The target is a DinB-like domain-containing protein from Bacteroidota.

Target sequence: MDANTLLDQYYQQTEAMLDKAVKEWQNLPPQQLNVEPMPGSWSAAQCLAHLNAYGNYYLPAIEKAIQKAQAAGSQPSPEFNSSWLGAYFTQVMQPDSKTKMKSPANAIPPTFLNPAETLAQFIDQQERMLKLIEKARTVNLNQVRIPISIAQWIRLKLGDTFGFYTAHHRRHVLQAERALGKKLEIMLT

Starting minibinder: MTLEQYIKASADVASQFNKTFSGGNKATPKDRKTFKQLMLALFQQYVNDNDDDDDDDDDFFLF

All structures and binding effects described here are predicted, not measured.

## Trial 1: positions 13 and 62

What do Val13Phe and Leu62Phe do to the starting binder?

Result: Computed binding falls sharply, and no reliable pose emerges. Val13 rests against target Leu85 and Trp153, where a ring may not fit, though Leu62Phe could also contribute. The start remains the best design so far.

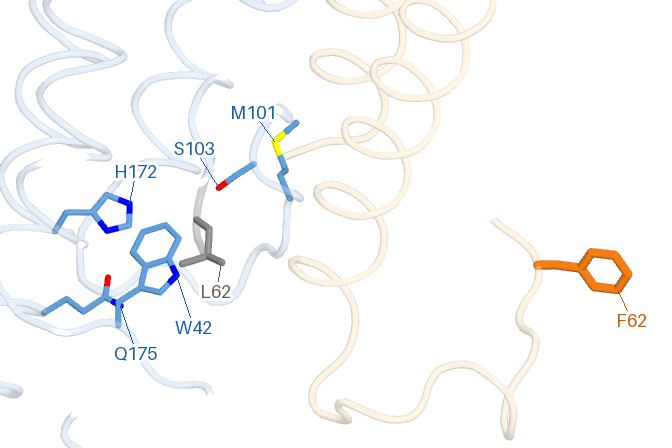
Leu62Phe on the earlier pose near target Met101 and His172, with the old side chain gray, the new orange and target residues blue. Dashes in these pictures mark polar contacts in a single prediction; the discussion ignores those that don't recur across predictions.

## Trial 2: positions 4, 31, 62 and 63

How do Glu4Ala, Asp31Thr, Leu62Val and Phe63Lys fare?

Result: The design ranks worse. Its pose shifts, Ala4 loses target Trp84, and Lys63 gives up the packing against target Phe89, Met93 and Met101. That greasy patch probably suits a charged side chain poorly.

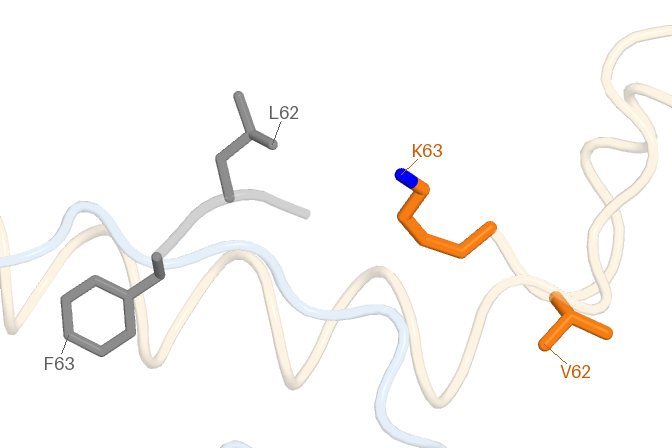
Phe63Lys and Leu62Val, with the old binder laid onto the new pose.

## Trial 3: positions 4, 13 and 35

What follows from Glu4Lys, Val13Gly and Phe35Val?

Result: They are predicted to weaken binding. Gly13 has no side chain to offer target Leu85 and Trp153. The binder sits differently, with position 4 moving from target Trp84 to Trp153 and position 35 doing the reverse.

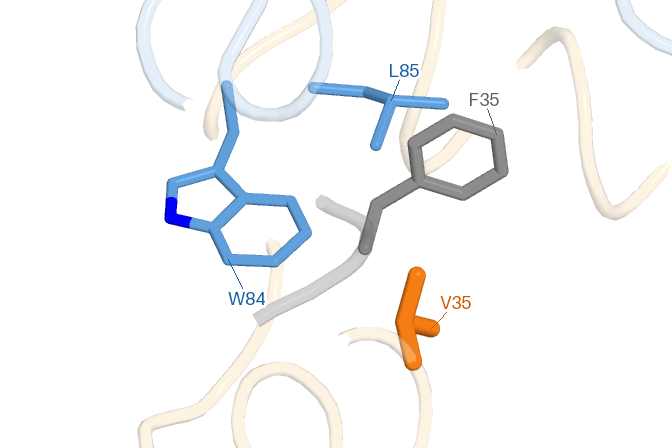
Phe35Val on the new pose, near target Trp84 and Leu85.

## Trial 4: positions 5 and 41

Where do Gln5Ile and Ala41Met take the design?

Result: Computed binding goes down. In a shifted pose, Ile5 adds target Tyr88, and Met41 reaches target Phe89 and Met101 where alanine only grazed Tyr88. These added contacts do not explain the decline.

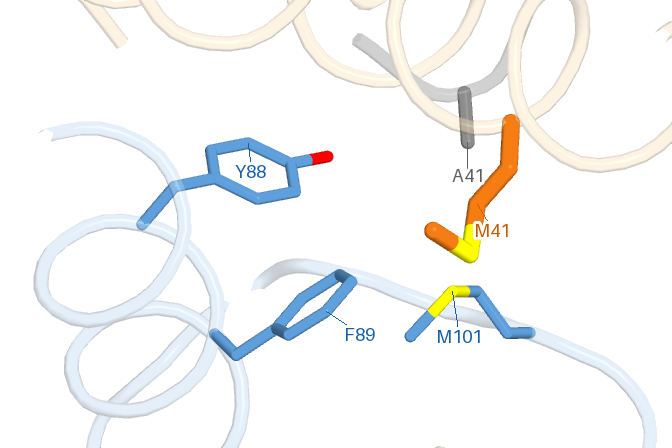
Ala41Met beside target Tyr88, Phe89 and Met101.

## Trial 5: positions 5, 28, 46 and 63

What about Gln5Glu, Thr28Ser, Tyr46Phe and Phe63Ile?

Result: The set is predicted to be harmful. Ile63 keeps target Tyr54, Phe89 and Met93 while trading Met101 for Ile148 and Phe164. Position 5 stays on target Trp84 and the other two make no lasting contact, so the cause is unclear.

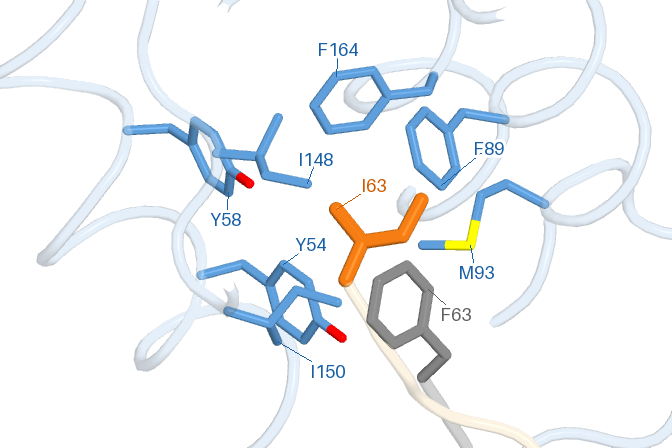
Phe63Ile on the new pose, among target Phe89, Met93, Ile148 and Phe164.

## Trial 6: positions 60 and 62

How does the binder respond to Phe60Leu and Leu62Val?

Result: The pair is predicted to be neutral and is not kept. Neither tail position holds the target steadily before or after, which may explain the indifference.

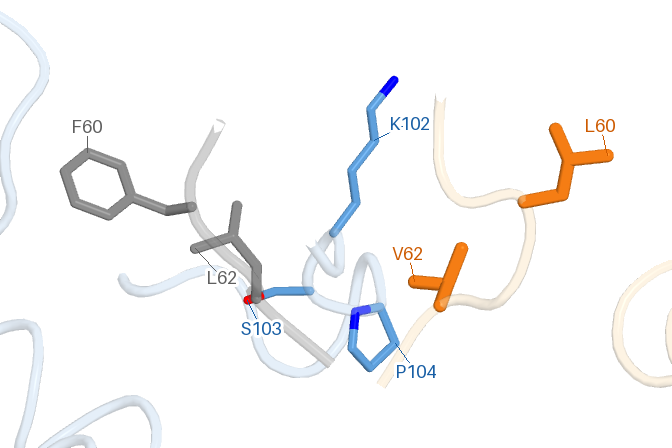
Phe60Leu and Leu62Val on the new pose, near target Lys102, Ser103 and Pro104.

## Trial 7: positions 8, 12, 42 and 62

What comes of Lys8Gln, Asp12Glu, Leu42Pro and Leu62Phe?

Result: This variant ranks worse. Glu12 gains hydrogen bonds to target Ser83 and the Leu85 backbone, and Phe62 meets target Met93 and Met101. Pro42, however, nearly loses target Tyr88. Proline also lacks the amide hydrogen a helix needs, a cost that may outweigh the gains.

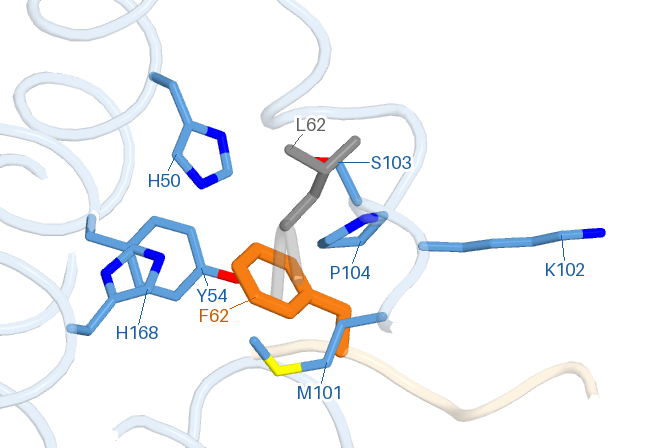
Leu62Phe on the new pose, near target His50, Tyr54 and Met101.

## Trial 8: positions 17, 61, 62 and 63

What should we expect from Phe17Tyr, Phe61Tyr, Leu62Tyr and Phe63Asp?

Result: Computed binding is about unchanged, and none is kept. Tyr17 stays on target Trp153. Positions 61 and 63 lose their packing, but Tyr61 and Tyr62 form backbone hydrogen bonds with target Met101, possibly compensating.

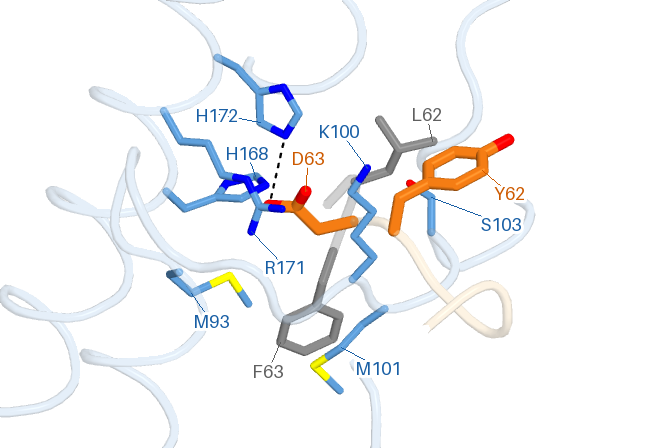
Phe63Asp and Leu62Tyr near target Met93, Met101 and His168.

## Trial 9: positions 5, 20 and 61

How do Gln5Val, Thr20Phe and Phe61Trp compare with the best design so far?

Result: They rank far worse, with no dependable pose. Thr20 lay against target Trp153, and Phe61 against target Thr99 to Met101. Larger rings may crowd either site.

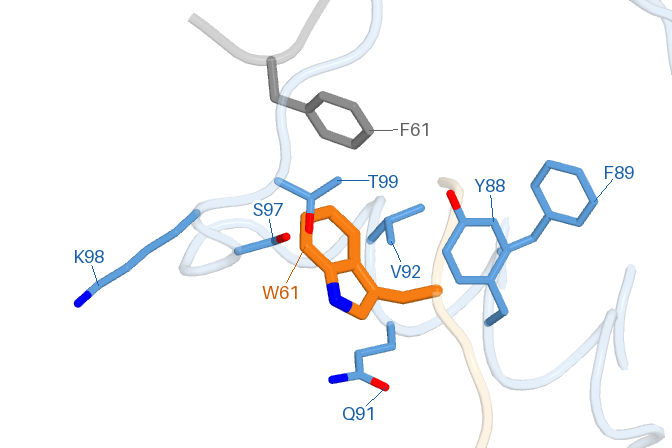
Phe61Trp on the earlier pose, near target Tyr88, Val92 and Thr99.

## Trial 10: positions 59 and 63

What happens with Asp59Glu and Phe63Ile?

Result: They are predicted to be harmless, but bring no gain and are dropped. Position 59 still has no steady partner, and Ile63 loses the phenylalanine's contacts. Those contacts appear dispensable in this design.

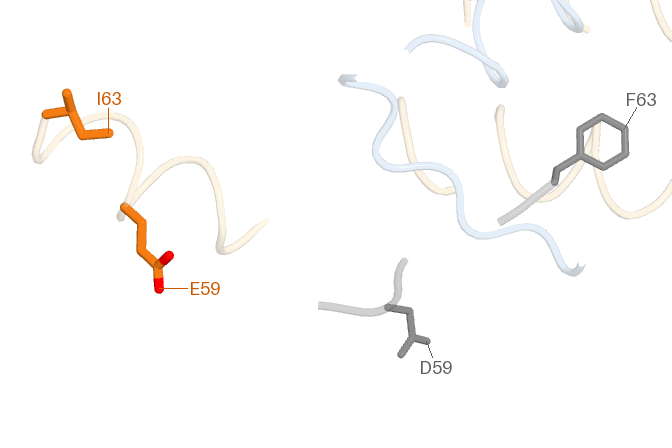
Phe63Ile and Asp59Glu, with the old binder laid onto the new pose.

## Trial 11: positions 12, 20 and 31

And Asp12Trp, Thr20Phe and Asp31Met?

Result: They are predicted to be strongly deleterious, and the binder cannot be placed reliably. Small polar residues on target Leu85 and Trp153 all become bulky and hydrophobic, perhaps too bulky for the space.

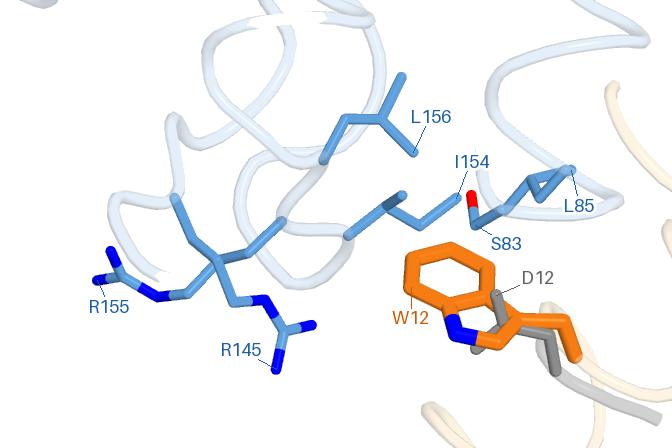
Asp12Trp on the earlier pose, near target Ser83, Leu85 and Arg155.

## Trial 12: positions 9 and 12

What do Ala9Thr and Asp12Glu do?

Result: They are predicted to strengthen binding, and both are carried forward. Thr9 keeps target Trp84 and Leu85 and adds Tyr88. Where aspartate only packed against target Leu85, Glu12 also hydrogen-bonds to Ser83 and the Trp84 and Leu85 backbones. Its extra methylene plausibly brings the carboxylate to the free amides at the start of that target helix, though neither substitution is tested alone.

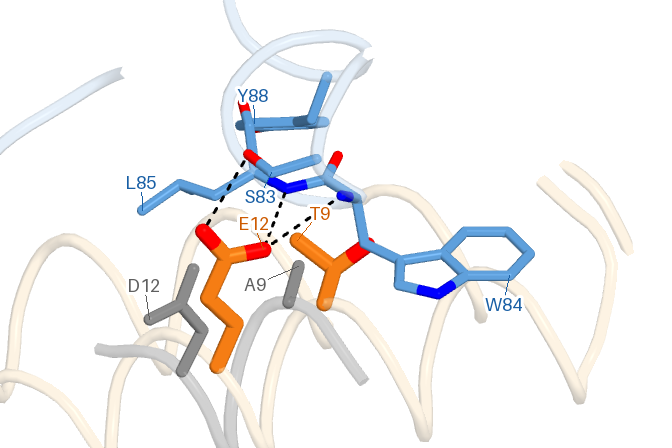
Ala9Thr and Asp12Glu beside target Ser83, Trp84, Leu85 and Tyr88.

## Trial 13: positions 16, 58 and 59

How do Gln16Met, Asp58Val and Asp59Glu fare?

Result: Computed binding goes up, making this the best design so far. Met16 exchanges a hydrogen bond to the target Arg155 backbone for packing against Leu85, Trp153 and Ile154. A flexible hydrophobic chain seems to suit this patch. Val58 and Glu59 make no lasting contact but could matter indirectly.

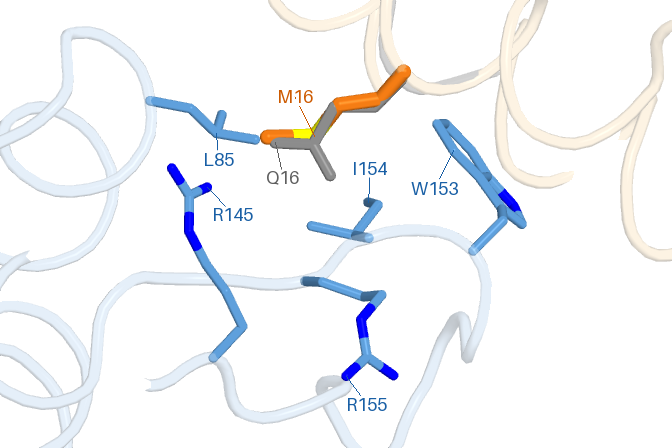
Gln16Met beside target Leu85, Trp153, Ile154 and Arg155.

## Trial 14: positions 8, 21, 42 and 45

What follows from Lys8Tyr, Phe21Trp, Leu42Phe and Gln45Asn?

Result: The design ranks far worse and has no trustworthy pose. Larger aromatics may disturb the fit on target Trp84, Trp153 and Tyr88, while Asn45 may be too short for glutamine's hydrogen bond to target Thr99.

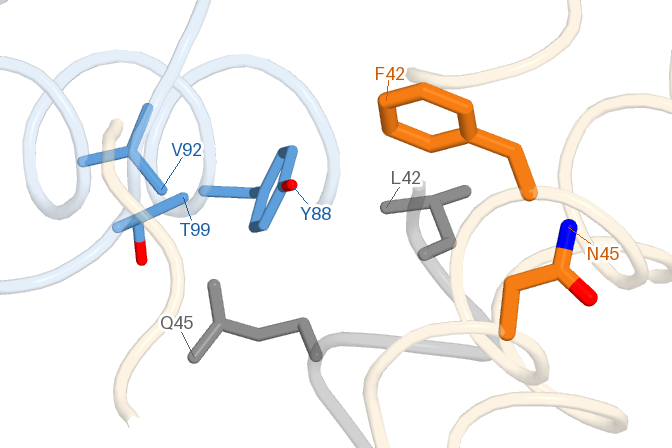
Leu42Phe and Gln45Asn on the earlier pose, near target Tyr88, Val92 and Thr99.

## Trial 15: positions 5, 20, 42 and 63

Where do Gln5Glu, Thr20Leu, Leu42Lys and Phe63Thr lead?

Result: They are predicted to weaken binding greatly, leaving the pose uncertain. Phe63 has no steady contact in the best design so far, so likelier causes are Leu20's bulk beside target Trp153 or Lys42's charge against target Tyr88.

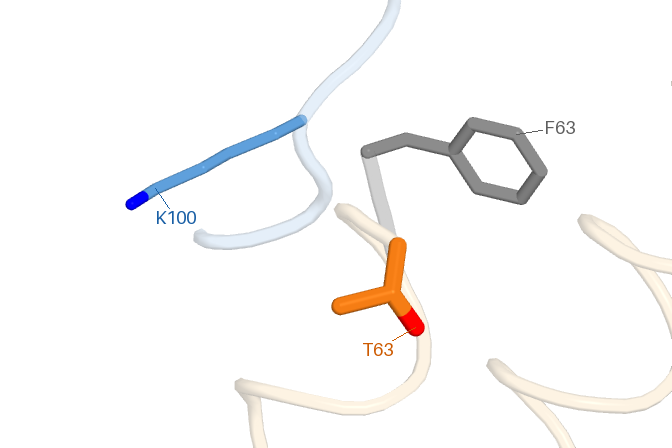
Phe63Thr on the earlier pose, near target Lys100.

## Trial 16: positions 5, 48, 62 and 63

What about Gln5Glu, Asn48Arg, Leu62Glu and Phe63Ile?

Result: The set is predicted to be beneficial, and all four are kept. Glu5 stays on target Trp84, while three previously unengaged positions find partners. Arg48 hydrogen-bonds to the target Lys98 backbone. Glu62 hydrogen-bonds to target His50, His168 and His172, and through its backbone to Tyr54 and Lys102. Ile63 nestles among target Phe89, Ile148, Ile150 and Phe164, its backbone bonding to Tyr58 and Ser149.

Earlier sets containing Phe63Ile brought no gain, which suggests, without proving, that the carboxylate among the histidines anchors the tail.

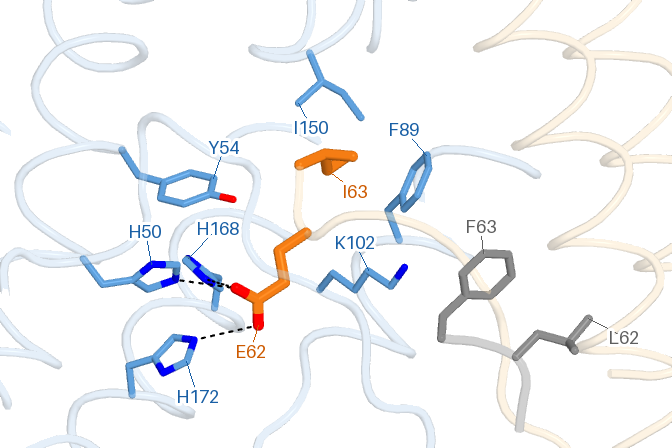
Leu62Glu and Phe63Ile on the new pose, near target His50, Phe89, Ile150, His168 and His172.

## Trial 17: positions 21 and 63

How does the binder respond to Phe21Val and Ile63Leu?

Result: Computed binding goes down, and both are discarded. Leu63 keeps the isoleucine's partners, but Val21 no longer reaches target Trp153. Binder Thr20 also loses that ring, and Glu12 loses its hydrogen bond to target Ser83. Shrinking position 21 seems the likelier cause.

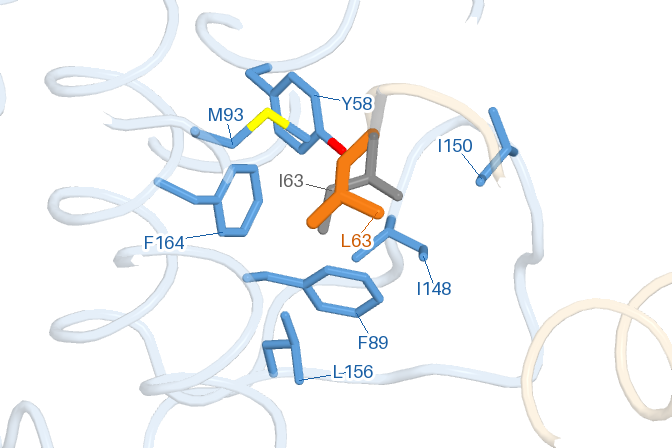
Ile63Leu among target Phe89, Ile148, Ile150 and Phe164.

## Trial 18: positions 8, 16, 60 and 62

What comes of Lys8Leu, Met16Ile, Phe60Asp and Glu62Ile?

Result: They are predicted to be very harmful, with no reliable pose. Ile62 cannot replace glutamate's hydrogen bonds to the target histidines, and Asp60 puts charge where a ring lay on target Phe89, Met101 and Ile150. Either could be responsible, as could the two helix substitutions.

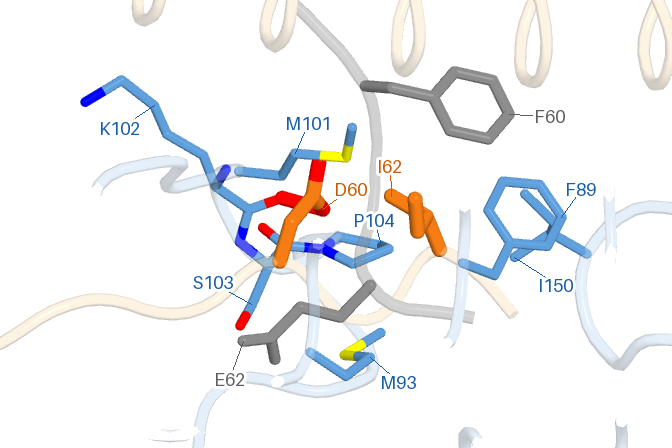
Glu62Ile and Phe60Asp near target Phe89, Met93, Met101 and Ile150.

## The overall best design

The design from trial 16 ranks best, and far better than the start. It carries Gln5Glu, Ala9Thr, Asp12Glu, Gln16Met, Asn48Arg, Asp58Val, Asp59Glu, Leu62Glu and Phe63Ile.

Final sequence: MTLEEYIKTSAEVASMFNKTFSGGNKATPKDRKTFKQLMLALFQQYVRDNDDDDDDDVEFFEI

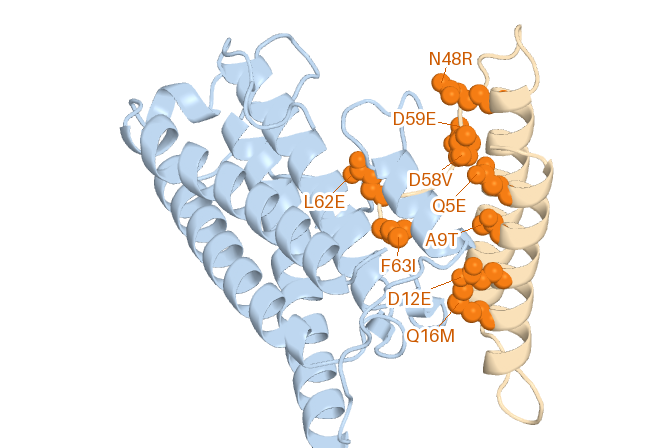
The final complex, with the target pale blue, the binder pale orange and side chains that differ from the start as orange spheres.

## What does this target want?

Because substitutions always came in groups, these preferences are inferences. The predictions favor hydrophobic cover for target Trp153 from binder Val13, Met16, Phe17, Phe21 and Phe35. On the target helix bearing Trp84, Leu85 and Tyr88, they favor modestly sized Thr9, Leu38 and Leu42, with Glu12 hydrogen-bonding at its start. Long polar Gln45 and Arg48 reach target Thr99 and Lys98.

In the binder's tail, they favor a carboxylate at 62 for target His50, His168 and His172, with an aromatic at 60 and a branched aliphatic at 63 against target Phe89 and Ile150.

They disfavor sets that enlarge binder Thr20, put glycine or phenylalanine at 13, resize Phe21, replace Leu42 with proline, lysine or phenylalanine, or remove Phe60 and Glu62 together.